Mutating a minibinder against an OmpA family protein

A tryptophan on a helix, next to a strand with small alanine and glycine residues, marks the site of interest on the target, an OmpA family protein from Pseudomonadota. Every structure and binding outcome here comes from prediction, and none has been measured.

Target sequence: MIRKIAIPLLTAVAISGCVTQKQYDRDMGAERQLNQQLSAEVQADRVKITQLNDRLRVTMEDELLFSEGGWEIHSNGKSVLDKIVPALQKTTDRRVEVEGYTDNVPIGAHLQHRFPSNWELSASRAAEVVKYLQKKGVDPSRLTAAGHGEYQPVASNATPVGRQQNRRTDIDLVPILKQ

Starting binder, 75 residues: MLNDDELLDSFKVETDDYTVYAYYLRDKDGTLKNYLKVVPRGSDPSKITVILFPTGKKMDKDEVIKLVDEYFANQ

Here is the predicted structure of the unmutated complex.
């Protein structure tokens, strides 16, 4: 509709519309690809793909990625991450932030030597994901792991279902801010 | 800090908004990593805001400040 008018208008309006539409199309393409590749996990409510205002977020249950109480990525987790890598490699104009979260259950005594608290556990889980993504070819200069401990719940820690939802890892595709 | 990792170096950075306890570690696989514990300025060190594992070489104080500022700007 506006295409014929863009040339007689000063380029600011047409350029602004084209840049916005091009960025929107790229974000929708990555979101579509992820939904197609992870359709079984999304239907099982084990993965959630969310387009936020300024980022595309892939939320994964930790039980999908890691062995119980552990930080090492098991084979099912590697399979899920392998499906995400192509979208990360096609969106090289974005940073990749891996964010780890826990429920409020204290670290068991057996693991406290390795992880004094849920802060260290969440950070170590996120770091393992970053290491795997780097191994699969994601540029390490784009990658950061962050641990948030138990203090960013998305559901009630009073119920088993809520704690399961809090035990999660996010992979965010984040725009590079103007320098 | 991870208790099983070998500590190679550490330093503290204070800004108006936060304190960073920065550690340079070697894990059991021999991998070298930066570990940044970010705490609100003037708070008990246990009041962690976030822990960051930036990839790459050992960071100096200016690089830590730049990275932490960029991380919060992206949130």
């Amino acid at each position: 509709m506006i295409r014929k008018i863009a040339i007689p208008l000063l380029t600011a309006v047409a350029i602004s519309g084209c840049v916005t539409q091009k960025q929107y199309d790229r974000d929708m393409g990555a979101e579509r690809q992820l939904n197609q590749q992870l359709s079984a996990e999304v239907q099982a409510d084990r993965v959630k793909i969310t387009q936020l205002n300024d980022r595309l977020r892939v939320t994964m249950e930790d039980e999908l990625l890691f062995s119980e109480g552990g930080w090492e990525i098991h084979s099912n987790g590697k399979s899920v991450l392998d499906k995400i890598v192509p979208a990360l490699q096609k969106t090289t104009d974005r940073r990749v932030e891996v964010e780890g979260y826990t429920d409020n259950v204290p670290i068991g005594a057996h693991l406290q030597h390795r992880f004094p608290s849920n802060w260290e556990l969440s950070a170590s889980r996120a770091a393992e994901v970053v290491k795997y993504l780097q191994k699969k070819g994601v540029d390490p200069s784009r990658l950061t792991a962050a641990g948030h401990g138990e203090y960013q719940p998305v559901a009630s820690n009073a119920t088993p279902v809520g704690r399961q939802q809090n035990r999660r890892t996010d992979i965010d595709l984040v725009p590079i801010l103007k320098q | 800090m991870l208790n099983d990792d070998e500590l190679l170096d550490s330093f503290k950075v204070e800004t108006d908004d936060y304190t960073v306890y920065a550690y340079y570690l070697r894990d059991k696989d021999g991998t070298l990593k930066n570990y940044l514990k970010v705490v609100p300025r003037g708070s008990d060190p246990s009041k962690i805001t976030v822990i960051l594992f930036p990839t790459g070489k050992k960071m100096d104080k200016d690089e830590v400040i730049k990275l932490v500022d960029e991380y919060f700007a992206n949130q």

The tryptophan is target W119, and binder I48 and I51 rest against it. The binder's fourth strand pairs with the neighboring target strand through backbone hydrogen bonds, I51 to target G147 and F53 to target A145. Binder Y71 hydrogen bonds to target E99 and H148. This design begins as the current lead.

The first mutant, Q75F, changes the binder's C-terminal residue and is predicted to lose on binding against the current lead. The glutamine hydrogen bonds to target E97, which a phenylalanine side chain cannot do. That loss may matter, but the mutant cannot be placed reliably on the target. Q75 stays.

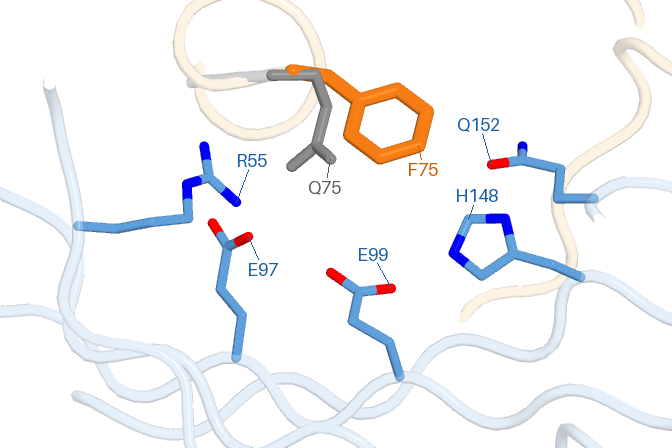
Q75F near target R55, E97, E99, H148 and Q152, with the old side chain gray, the new one orange and target residues blue. Each close-up shows one of several predicted models, with close polar atoms joined by dashes; the text goes by what most predictions agree on, which may be fewer bonds.

After P54L, in the fourth strand, predicted binding is far better than that of the current lead. The proline has no consistent partner, whereas leucine lies against target T144. Proline also fits poorly in most strands, so the backbone may benefit too. Binder T31 and F53 gain contact with target K131, while binder D5 loses its salt bridge to target R114 and binder T55 its hydrogen bond to target P140. P54L is carried forward.

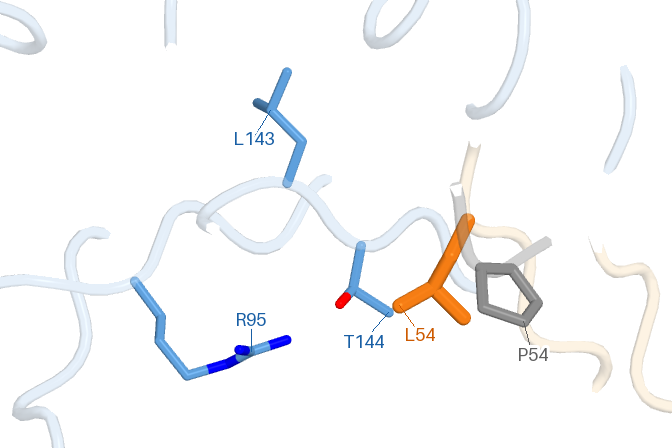
P54L with target R95, L143 and T144.

For T49V, on the same strand, the modelled affinity declines. Threonine only grazes target W119, and valine settles against target H148, but binder T31 and F53 lose their hold on target K131. The local gain may be outweighed by these losses elsewhere. T49 is kept.

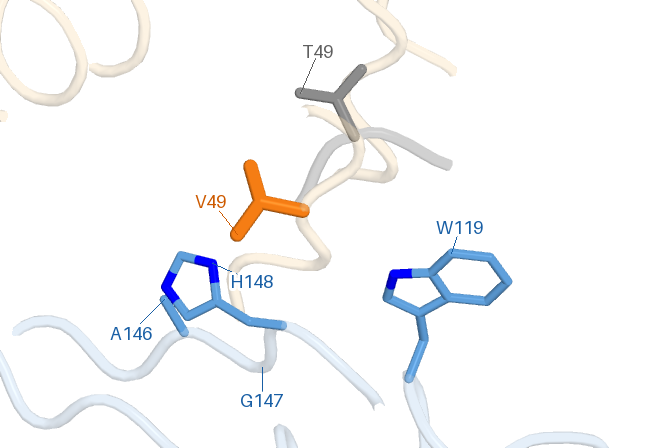
T49V with target W119, A146, G147 and H148.

Applied to this binder, D4S/E70P is predicted to be highly detrimental to binding. D4, in the N-terminal loop, forms a salt bridge with target R114, while E70, in the helix, just brushes target Q179. The mutant has no dependable pose. Serine removes a charge and proline tends to break helices, so either could be responsible. Neither is kept.

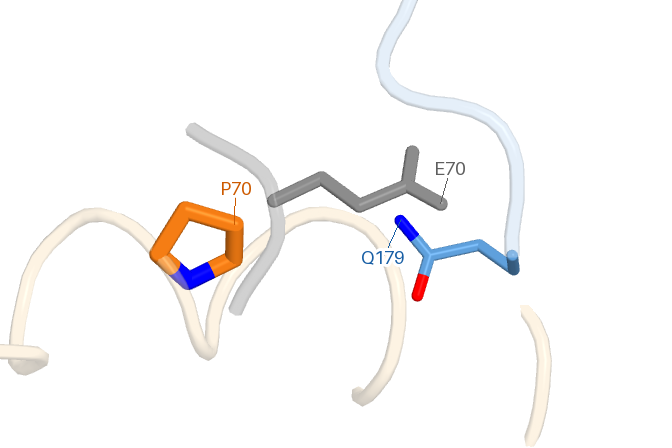
E70P near target Q179, with the mutant laid onto the earlier design's pose.

Against the current lead, the loop mutations L2M/K28Y are expected to win on binding. Neither old side chain has a steady target contact at this stage. The flexible methionine reaches target F115 and S124, and the tyrosine both leans on target E128 and hydrogen bonds to it. Both are plausible contributors, so the credit cannot be divided. Both join the current lead.

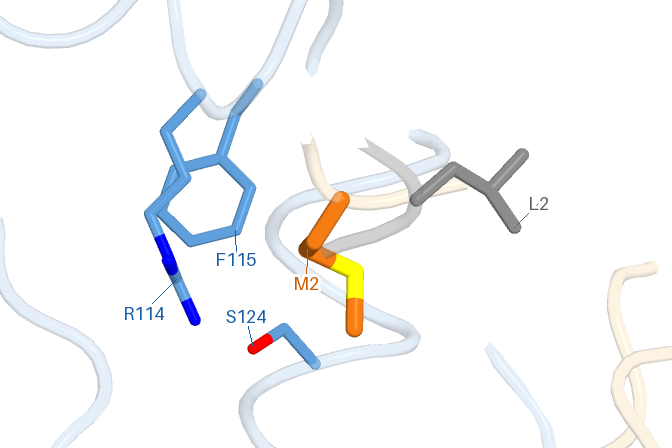
L2M with target R114, F115 and S124.

Computed binding after D27I, in the second strand, is far worse than that of the current lead. The aspartate sits near the like charge of target E128 but forms a salt bridge with target K131. Isoleucine hardly reaches that lysine, and binder T31 loses contact with it too. The salt bridge appears to be worth more than the repulsion costs, and D27 remains.

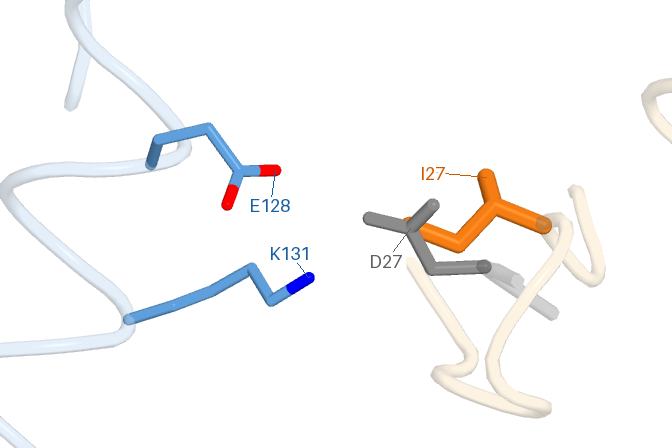
D27I with target E128 and K131.

For V50F, in the fourth strand, the predicted affinity falls. Valine fits against target A146, whereas phenylalanine only skims target W119, G147 and H148. The hydrogen bond from binder Q75 to target E97 also disappears. The ring is probably too bulky for this spot, and valine stays.

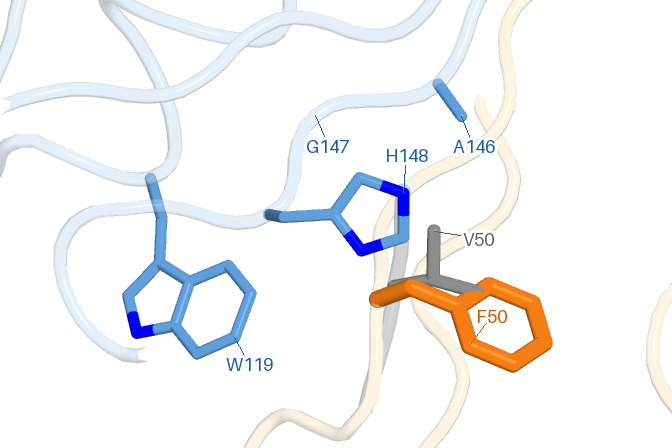
V50F with target W119, A146, G147 and H148.

Y35K, in the third strand, is predicted to benefit binding. The tyrosine, hydrogen bonded to target E120 in the starting design, by now makes only glancing contact with it. Lysine finds no lasting partner, so the contacts do not explain the gain, although a positive charge near that glutamate might help. Y35K enters the current lead.

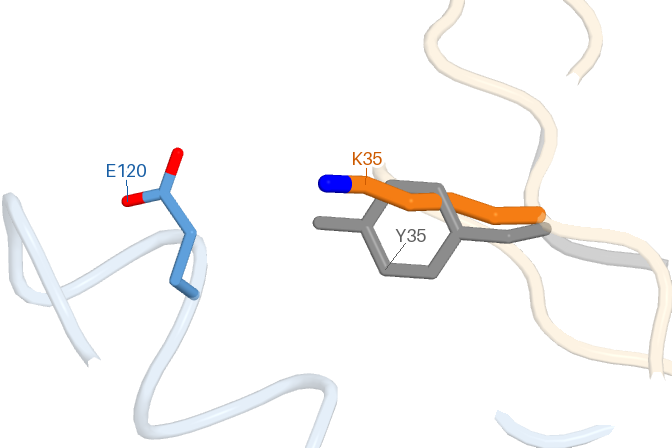
Y35K with target E120.

Against the current lead, P45L/L52I is expected to lose heavily on binding. Loop position 45 has no steady target contact with either side chain. In the fourth strand, L52 rests on target A146, while isoleucine, which branches closer to the backbone, merely grazes target T144, A145 and A146. Binder M2 gains contact with target H113. The looser strand packing is suggestive, but the pair cannot isolate it. Both mutations are dropped.

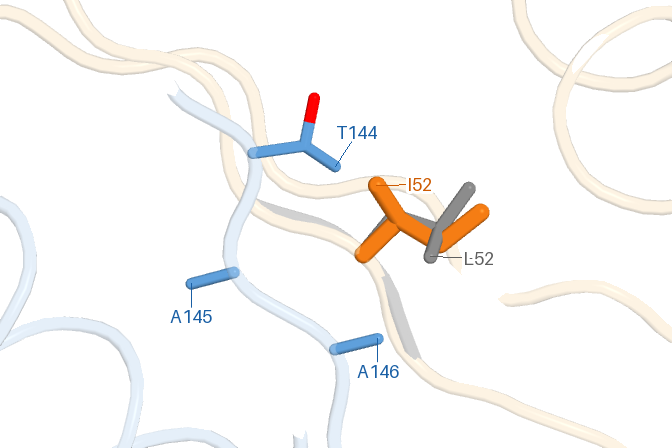
L52I with target T144, A145 and A146.

After P45L/N74S, modelled binding is worse than that of the current lead. Position 45 again has no regular partner. N74, in the helix, lies against target V174 and L177. The smaller serine gives up that packing, keeps the backbone hydrogen bond to target R55 and adds a hydrogen bond to target E97. The effect of this exchange is mixed with that of P45L, and neither is kept.

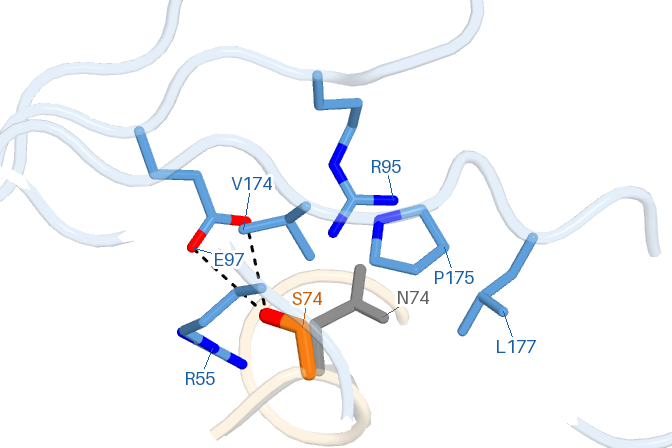
N74S with target R55, E97, V174 and L177 among its neighbors.

For L25V, in the second strand, the computed affinity drops sharply. Leucine has no steady contact with the target, yet the mutant docks differently, with valine against target Y24, outside the usual site. Leucine may support the binder's own fold, and the new contact reflects a changed pose. L25 stays.

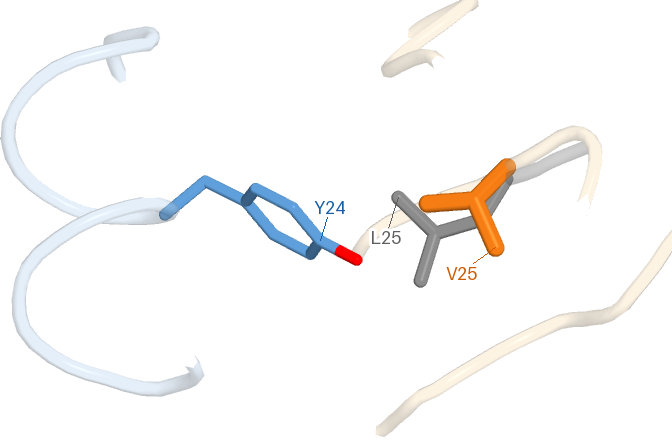
L25V near target Y24, with the old binder laid onto the new pose.

Applied to the first strand, K12I is predicted to be very harmful to binding. The lysine has no consistent target partner, and the mutant yields no trustworthy placement. The contacts offer no explanation. K12 is retained.

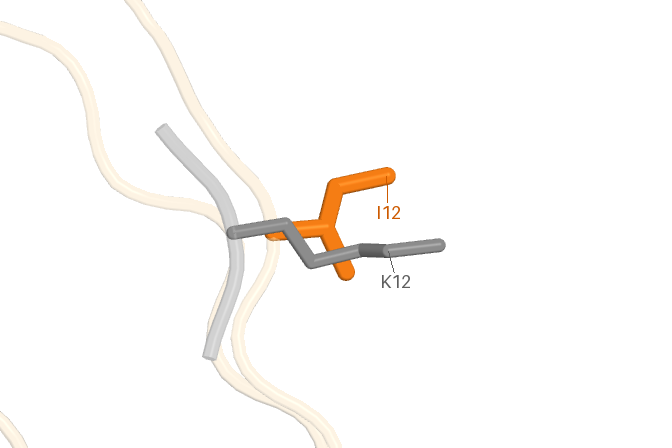
K12I, with no target residue close enough to be drawn.

Against the current lead, D4V is predicted to lose on binding by a wide margin. The loop aspartate now only brushes target R114, yet with valine the binder's placement becomes uncertain. Together with D4S/E70P, this suggests that the aspartate's charge or its influence on loop shape matters more than its light contact implies. D4 stays.

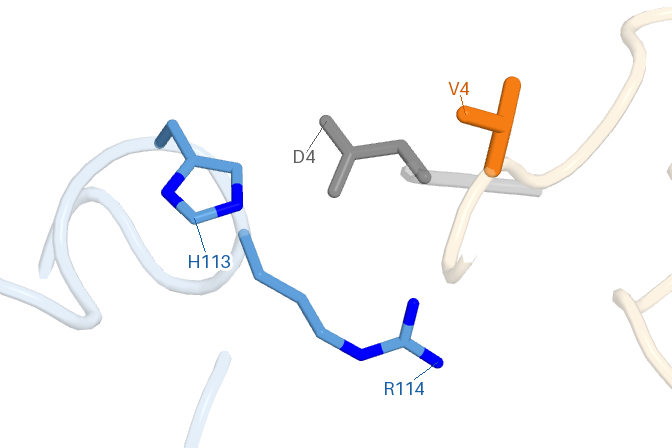
D4V near target H113 and R114, with the mutant laid onto the earlier design's pose.

When T49V is tried again on the updated binder, predicted binding is far worse than that of the current lead. Threonine still just grazes target W119, but this time the valine mutant has no reliable pose. The two side chains are similar in shape, so both results hint at a role for the hydroxyl group. T49 is kept.

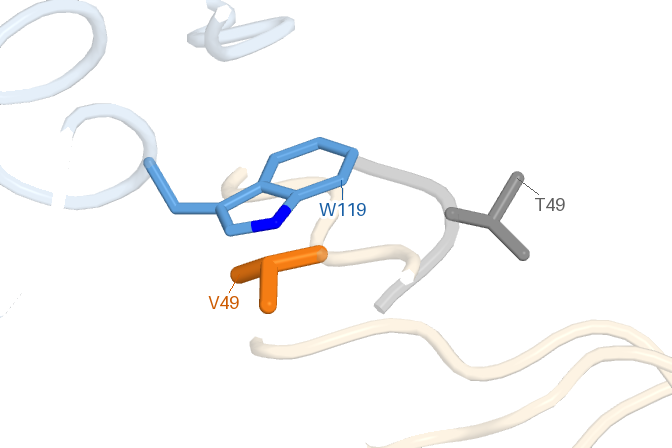
T49V near target W119, with the mutant laid onto the earlier design's pose.

For P45L alone, the expected affinity declines steeply. Neither residue steadily touches the target, but binder Y28 loses its packing against target W71. Proline may hold its loop in a shape that matters elsewhere. Because P45L is damaging by itself, the earlier paired losses cannot be pinned on L52I or N74S. P45 remains.

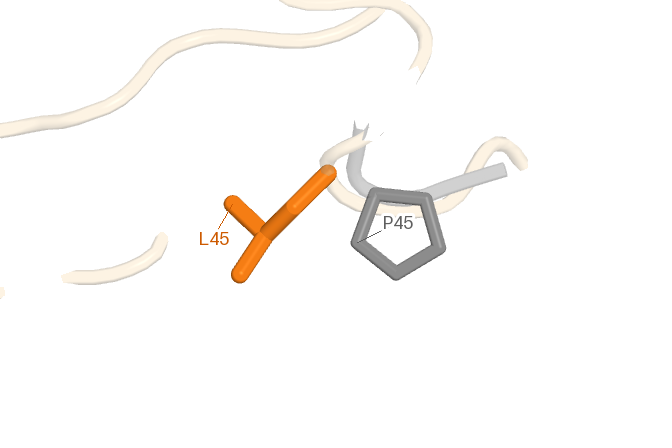
P45L, with no target residue near enough to be drawn.

The best design overall is L2M/K28Y/Y35K/P54L. It is predicted to bind far better than the start, and its interface is modelled with confidence.

Final sequence: MMNDDELLDSFKVETDDYTVYAYYLRDYDGTLKNKLKVVPRGSDPSKITVILFLTGKKMDKDEVIKLVDEYFANQ

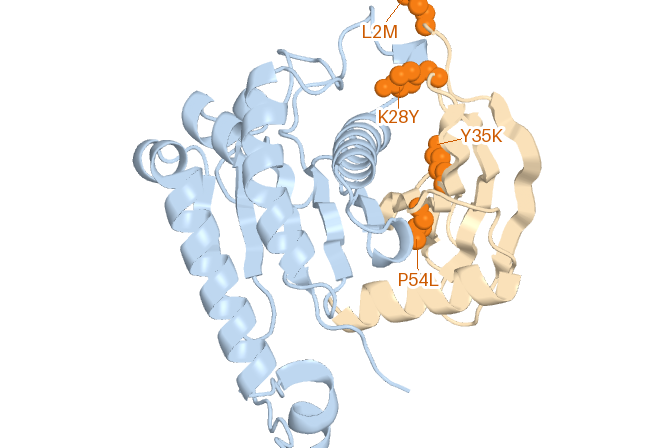
The whole final complex, with the target pale blue, the binder pale orange and side chains that differ from the start as orange spheres.

The predictions favor a binder whose strand pairs with target A145 and G147 and presents well-fitted hydrophobic side chains. Binder I48 and I51 cover target W119, V50 and L52 meet target A146, and F53 lies on target A123 and A127. Leucine in place of proline at binder position 54, against target T144, gives the clearest gain.

Around that core, they favor matched polar groups: an acid at binder position 27 for target K131, Y71 for target E99 and H148, and Q75 for target E97. Binder M2 and Y28 are favored as a pair, ending up at target H113 and at target W71 and E128 respectively, and lysine is preferred to tyrosine at binder position 35.

In the binder, the predictions disfavor a bulky ring at position 50 and the hydrophobic replacements tried for D4, K12, D27, T49 and Q75. They also favor keeping L25 and P45, which appear to matter even without a steady contact with the target.